# Shaping a minibinder for a Cytophagales nucleotidyltransferase

How do you cover a protein surface that is both oily and charged? This site on a nucleotidyltransferase from Cytophagales sets aromatic and other nonpolar side chains among acids and bases. Burying the nonpolar groups is generally favorable, but taking water away from a charge is costly unless a partner replaces it.

Our binder is a helical protein of 84 residues, and each candidate is compared with the working design, the best one so far. All structures and outcomes here are computed rather than measured.

Target: MVQNKQEVFQLIQNHQPAIKQLGAERIGLFGSFVREEQKDGSDVDLVVEFTEGKKTYRNFMNLADYLEALLNRKVELVTWESLASFVKRNVQEEIEYVTFID

Starting design: MSEELRARAEREFQRLRRLVARFGISFVRDVLSRGLPDDAGPDERRVYEAFIAYLRAELARLEAGLPPGAYDTFEEALRAYDAQ

Predicted complex (target, then binder):
């Protein structure tokens, strides 16, 4: 079970080939984990940016399930397109992206 | 459908429920814009169709100004899909 922002980043970065194969071009962290306000019950809040043509129902569901298993916490996985404008602005102000290594 | 698939479907359903409650109609519309996989087997297809039925029910509620909460469990969503 991830305890903090650094553990979330490390696990996602270390598993980037599988995450990319599930269609993710980029993943960003927002919410309590990025603000370092997480508690034992906190979900991990993530924005995924899918590679062109990979924003599919199957990839979305499989990626969310993969990330929950990887992080051993409930995951709230969204895309920018799923956020109303006010929420999107708030998330943009705090989001921190995982560095993927090519 | 196997017990493993049902358990996974229930977990995914509860995740969808939380996202609908938190992010509302914009999330529902975005997820509904995605296509079903062409190569899904019968059980996987039933799961996806149940999720689509759930999201359509939530969309109707949210467009009517009602709070989300169309179904509480995956099994309710599946029964609603099967009843069509």

## R8->L and D30->Y

R8, on the binder's first helix, hydrogen-bonds to target N62 and forms a salt bridge with D65. Binder D30, on the second helix, pairs with target K55, hydrogen-bonds to T79 and lies against E81 and S82. What happens with leucine and tyrosine in their places?

Prediction: The candidate is predicted to bind far worse, and the starting design stays. It cannot be placed reliably on the target, so there are no new contacts to read, and neither change can be blamed alone.

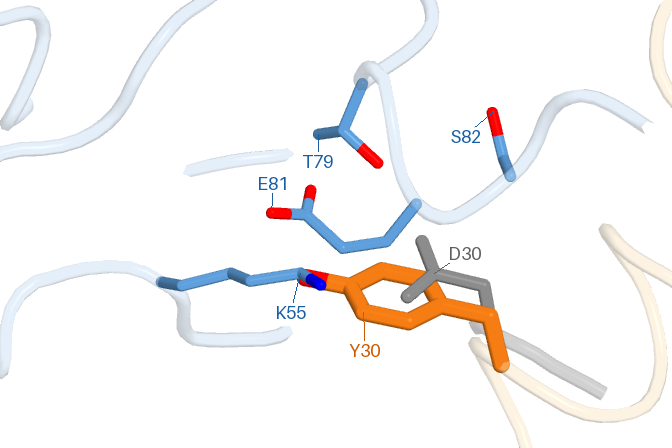
D30->Y overlaid on the earlier pose near target K55, T79, E81 and S82, with the old side chain gray, the new one orange and target residues blue. Here and below, any dashes link polar atoms that lie close in one sampled model; only those that persist from model to model count as bonds in the text.

## D30->M

How does methionine alone fare in place of binder D30, the partner of target K55 and T79?

Prediction: The predicted effect is strongly negative, again with no trustworthy placement, so D30 stays. Methionine probably offers too little in return for the lost salt bridge and hydrogen bond.

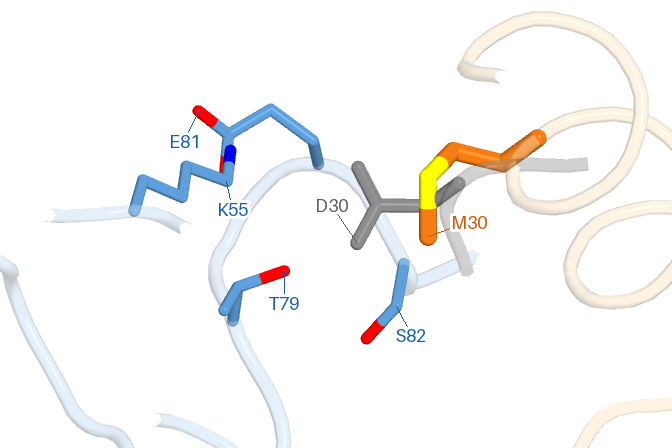
D30->M beside target K55, T79, E81 and S82.

## F23->L

Binder F23, on the first helix, nestles against a nonpolar cluster of target F30, V78, L83 and V87. Does leucine suit this spot?

Prediction: This candidate is predicted to bind much worse and is dropped. Leucine still meets target V78 and L83 but misses F30 and V87, suggesting that the cluster needs reach as well as oiliness.

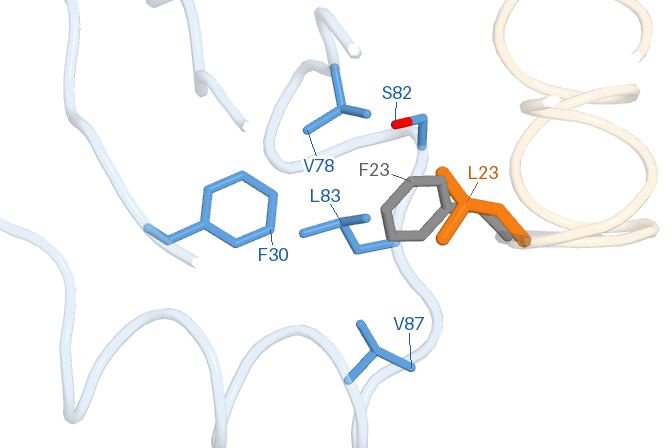
F23->L among target F30, V78, L83 and V87.

## E12->Q

On the first helix, binder E12 sits near another negative charge, target D65. What does glutamine do here?

Prediction: The candidate is predicted to bind better, and Q12 enters the working design. It hydrogen-bonds to target D65 and rests against both that residue and M61. Trading repulsion for a hydrogen bond likely explains the gain, even though binder R11 loses its salt bridge to target D65.

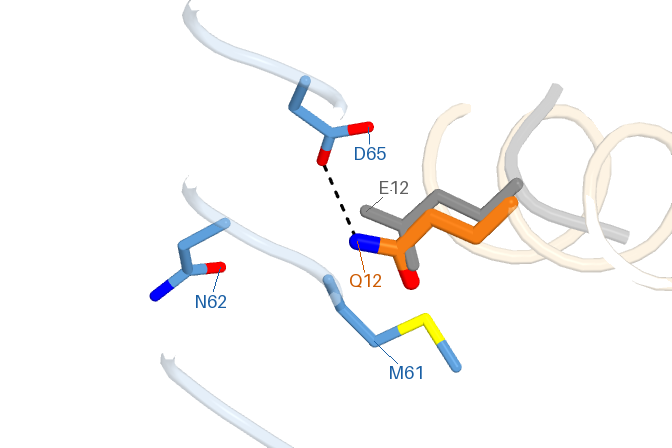
E12->Q near target M61, N62 and D65.

## L19->F and R22->P

Binder L19 leans on target E76, while binder R22 pairs with target D45 and E76, both on strands. How do phenylalanine and proline compare?

Prediction: The pair has a large negative predicted effect and is discarded. No dependable binding arrangement emerges. Proline removes a charge and may disrupt the first helix, and phenylalanine may crowd the interface, but their effects cannot be separated.

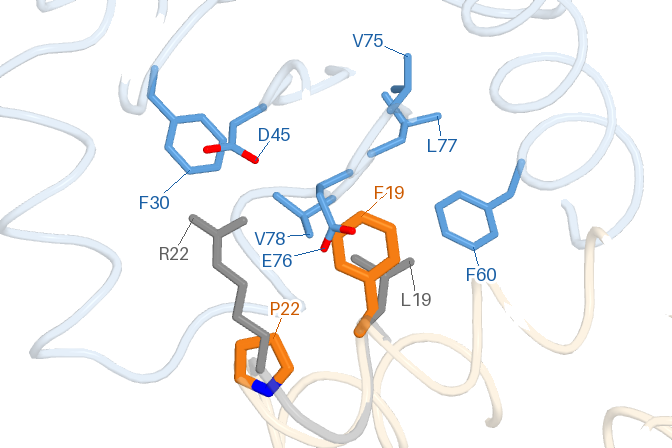
L19->F and R22->P overlaid on the earlier pose, near target D45, E76 and V78.

## L16->F and F23->Y

Binder L16 touches target M61, and binder F23 now contacts target V78, L83 and V87. What comes of enlarging both?

Prediction: The candidate is predicted to bind worse, so neither change is kept. Binder F16 adds a contact with target F60, and binder Y23 keeps the same neighbors. The contacts do not explain the loss, though burying tyrosine's hydroxyl could be costly.

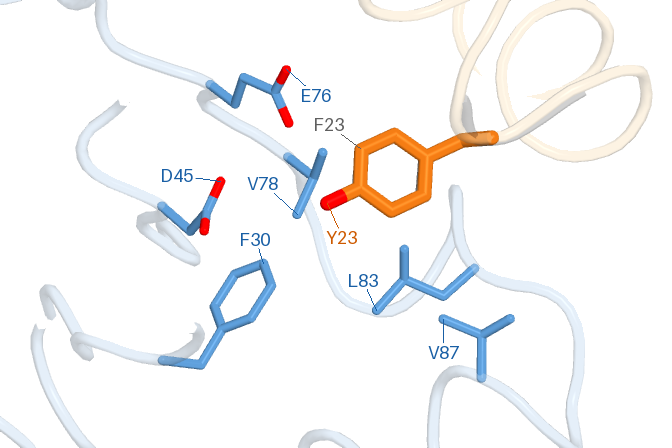
F23->Y with target F30, V78, L83 and V87.

## Q12->E and F23->A

Binder Q12 touches target M61 and hydrogen-bonds to D65, while binder F23 covers the nonpolar cluster. What if they become glutamate and alanine?

Prediction: Predicted binding is far worse, and the working design stands. Neither new residue holds a lasting contact, the binder shifts, and its contacts from L19, S26 and D30 to target E76, A84 and T79, respectively, disappear. Both changes plausibly contribute, since one undoes an earlier gain and the other removes the ring.

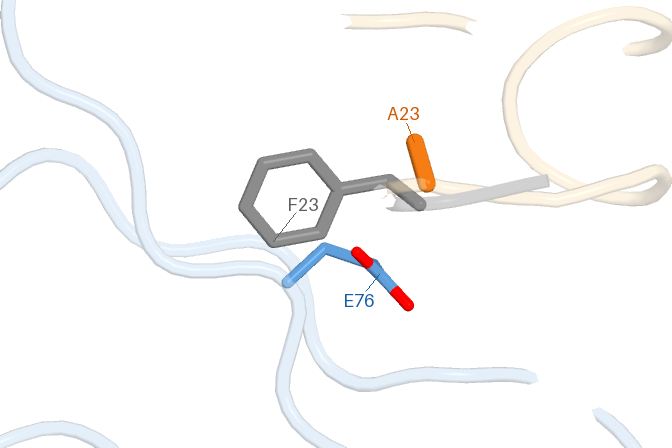
F23->A near target E76, with the old binder overlaid on the new pose.

## R34->M

Binder R34, in the loop after the second helix, lies against target Y57, F60 and the similarly positive K55. Is methionine a match for these neighbors?

Prediction: The predicted effect is positive, and M34 is carried forward. It keeps those neighbors and adds target T56, although some packing elsewhere is lost. Methionine probably preserves the useful nonpolar length of arginine without repelling the lysine.

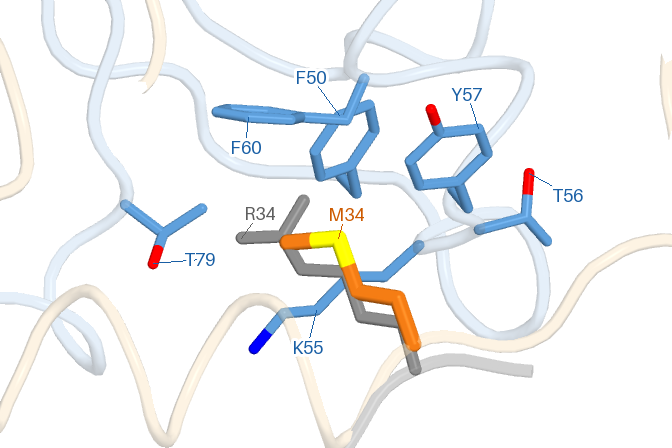
R34->M against target K55, T56, Y57 and F60.

## D39->M

Further along the loop, binder D39 forms a salt bridge with target R58. What does methionine bring here?

Prediction: Predicted binding is about the same, so D39 stays. Methionine only grazes target R58, which gains a backbone hydrogen bond with binder D38. That bond may offset the missing salt bridge.

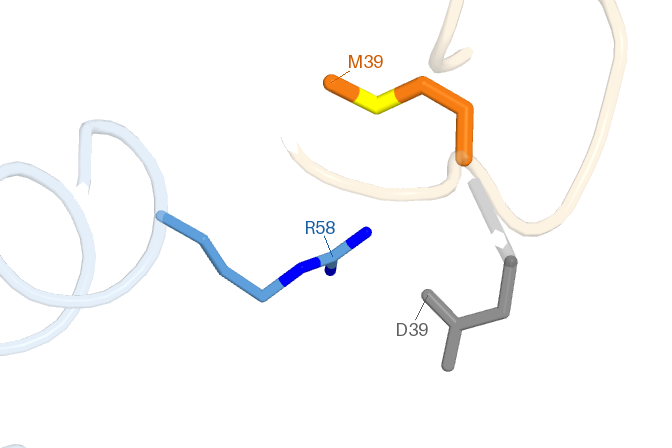
D39->M near target R58, with the old binder overlaid on the new pose.

## L16->F

Binder L16 rests on target M61. How does phenylalanine fare without an accompanying change?

Prediction: The predicted effect is neutral, and L16 remains. The ring reaches target F60 as well as M61, but extra contact brings no clear benefit. This points to F23->Y as the likelier cause of the earlier pair's loss, although the working design has since changed.

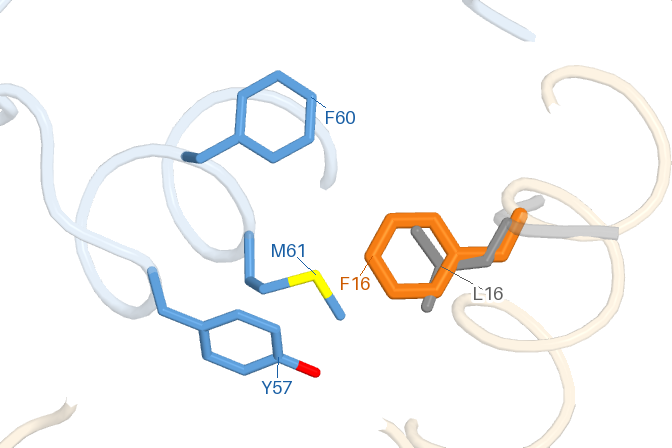
L16->F beside target Y57, F60 and M61.

## F27->G

On the second helix, binder F27 touches target F60 and S82, and its backbone hydrogen-bonds to the backbone of S82. What follows from removing the side chain?

Prediction: The candidate is predicted to bind about as well, and F27 is retained. The backbone bond survives, and binder L19 and S26 gain hydrogen bonds to target E76 and S82 as other contacts lapse. These adjustments may compensate for the ring.

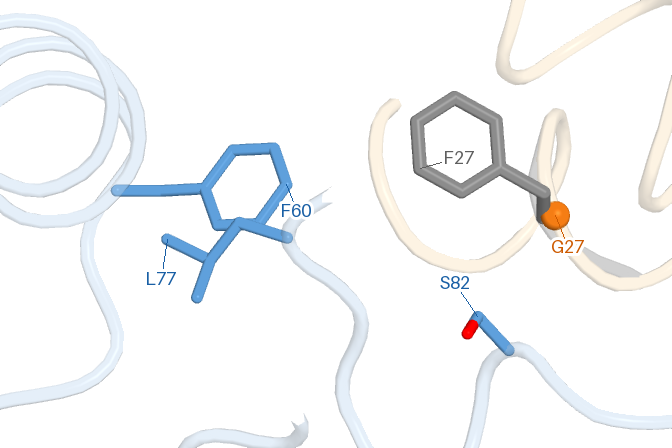
F27->G near target F60, L77 and S82.

## R15->N and D30->F

Binder R15, on the first helix, pairs with target D65 and E68, touches A64 and hydrogen-bonds to the backbone of M61. Binder D30 still engages target K55 and T79. How do asparagine and phenylalanine do instead?

Prediction: There is little predicted effect, and the pair is not adopted. Binder N15 hydrogen-bonds to target E68 and the backbone of V75, while the new ring lies on target F60, T79, E81 and S82. That packing may repay the lost polar contacts as methionine did not, but the second change and newer background leave this uncertain.

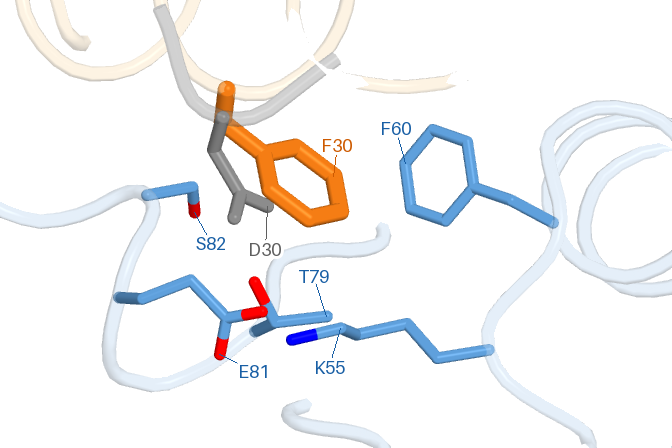
D30->F among target K55, F60, T79, E81 and S82.

## F51->H and I52->M

On the third helix, binder F51 contacts target Y57 and M61, while binder I52 currently has no consistent partner. What do histidine and methionine make of these positions?

Prediction: Together they are predicted to bind better, and both join the working design. Each rests on target Y57, and the histidine also hydrogen-bonds to it. Tyrosine offers both a ring and a polar group, so serving both may explain the gain, though neither change can take the credit alone.

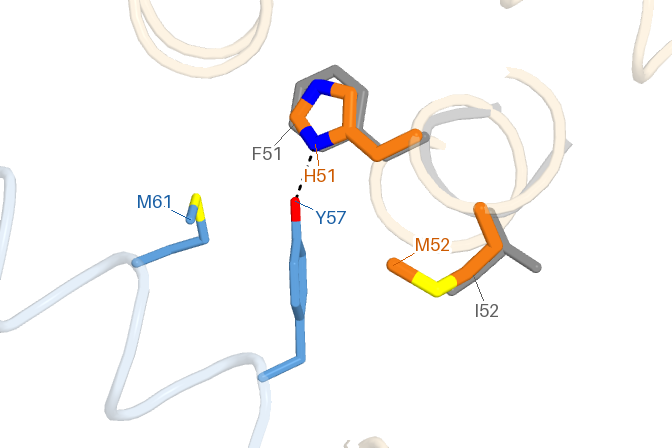
F51->H and I52->M beside target Y57 and M61.

## R15->M

Binder R15 touches target A64 and forms salt bridges with D65 and E68. What if it becomes methionine?

Prediction: Predicted binding hardly moves, so R15 stays. Methionine settles against target F60, M61 and A64, and binder R18 gains a salt bridge with target D43. The new contacts appear to roughly balance those lost.

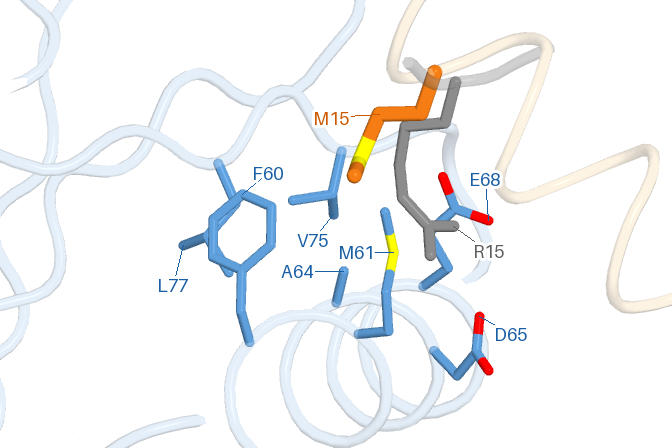
R15->M near target F60, M61, A64, D65 and E68.

## E44->Q

Binder E44, on the third helix, pairs with target R58. What is the effect of a neutral glutamine?

Prediction: The candidate is predicted to bind much as before, and E44 is kept. Glutamine makes no persistent target contact. The salt bridge may be dispensable because binder D39 also pairs with target R58.

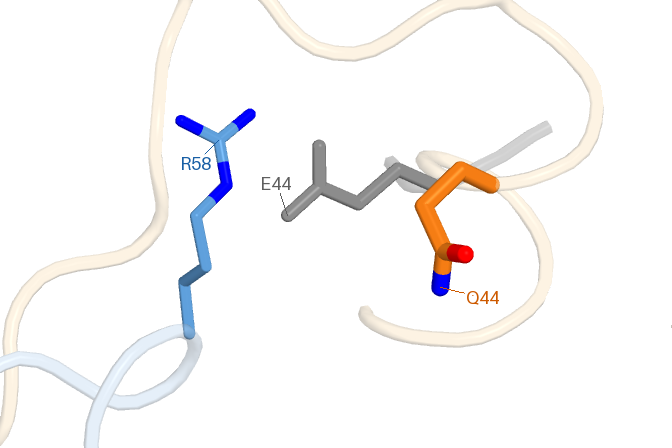
E44->Q near target R58.

## R8->V and E44->Q

Binder R8 engages target N62 and D65, and binder E44 pairs with target R58. What happens when valine and glutamine remove both charges?

Prediction: The predicted effect is roughly neutral, leaving the working design unchanged. Valine just brushes target D65, and glutamine again finds no stable partner. These salt bridges seem to add little here, perhaps because other binder residues still serve both target charges.

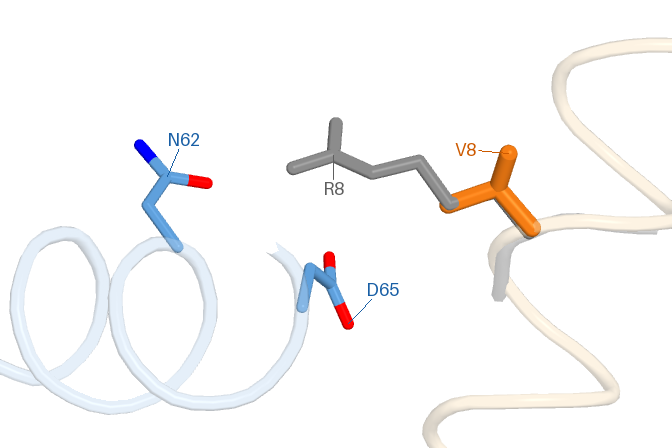
R8->V near target N62 and D65.

## The resulting design

The best design overall carries E12->Q, R34->M, F51->H and I52->M, and is predicted to bind far better than the start, with a confidently modelled interface.

Final sequence: MSEELRARAERQFQRLRRLVARFGISFVRDVLSMGLPDDAGPDERRVYEAHMAYLRAELARLEAGLPPGAYDTFEEALRAYDAQ

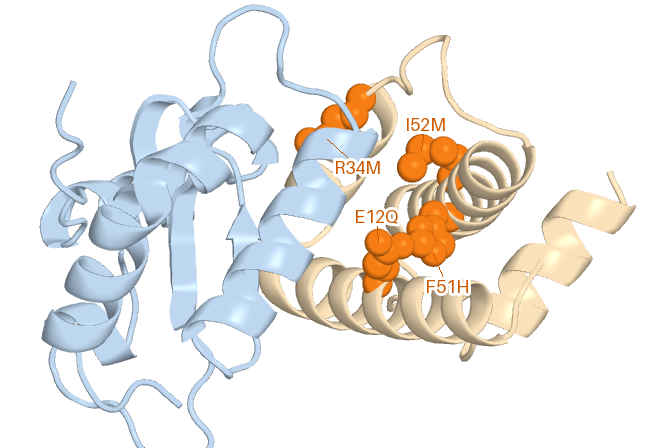
The final complex, with the target pale blue, the binder pale orange and side chains that differ from the start as orange spheres.

## What this target wants from a binder

The predictions favor phenylalanine at binder position 23, against target F30, V78, L83 and V87. They prefer a neutral hydrogen-bonding side chain at position 12, beside target D65, and a long uncharged one at position 34, beside target K55, Y57 and F60. Around target Y57, they favor binder H51 and M52 as a pair.

Aspartate is the best-supported choice at binder position 30, facing target K55 and T79, although phenylalanine is tolerated alongside R15->N. Binder positions 8, 15, 16, 27, 39 and 44 each accept a substitution with little predicted effect, so a visible contact is not necessarily an essential one.

The predictions argue against shrinking binder F23, placing methionine at position 30, or restoring the like charges at positions 12 and 34. They also disfavor R8->L with D30->Y, L16->F with F23->Y, and L19->F with a proline at position 22 in the first helix.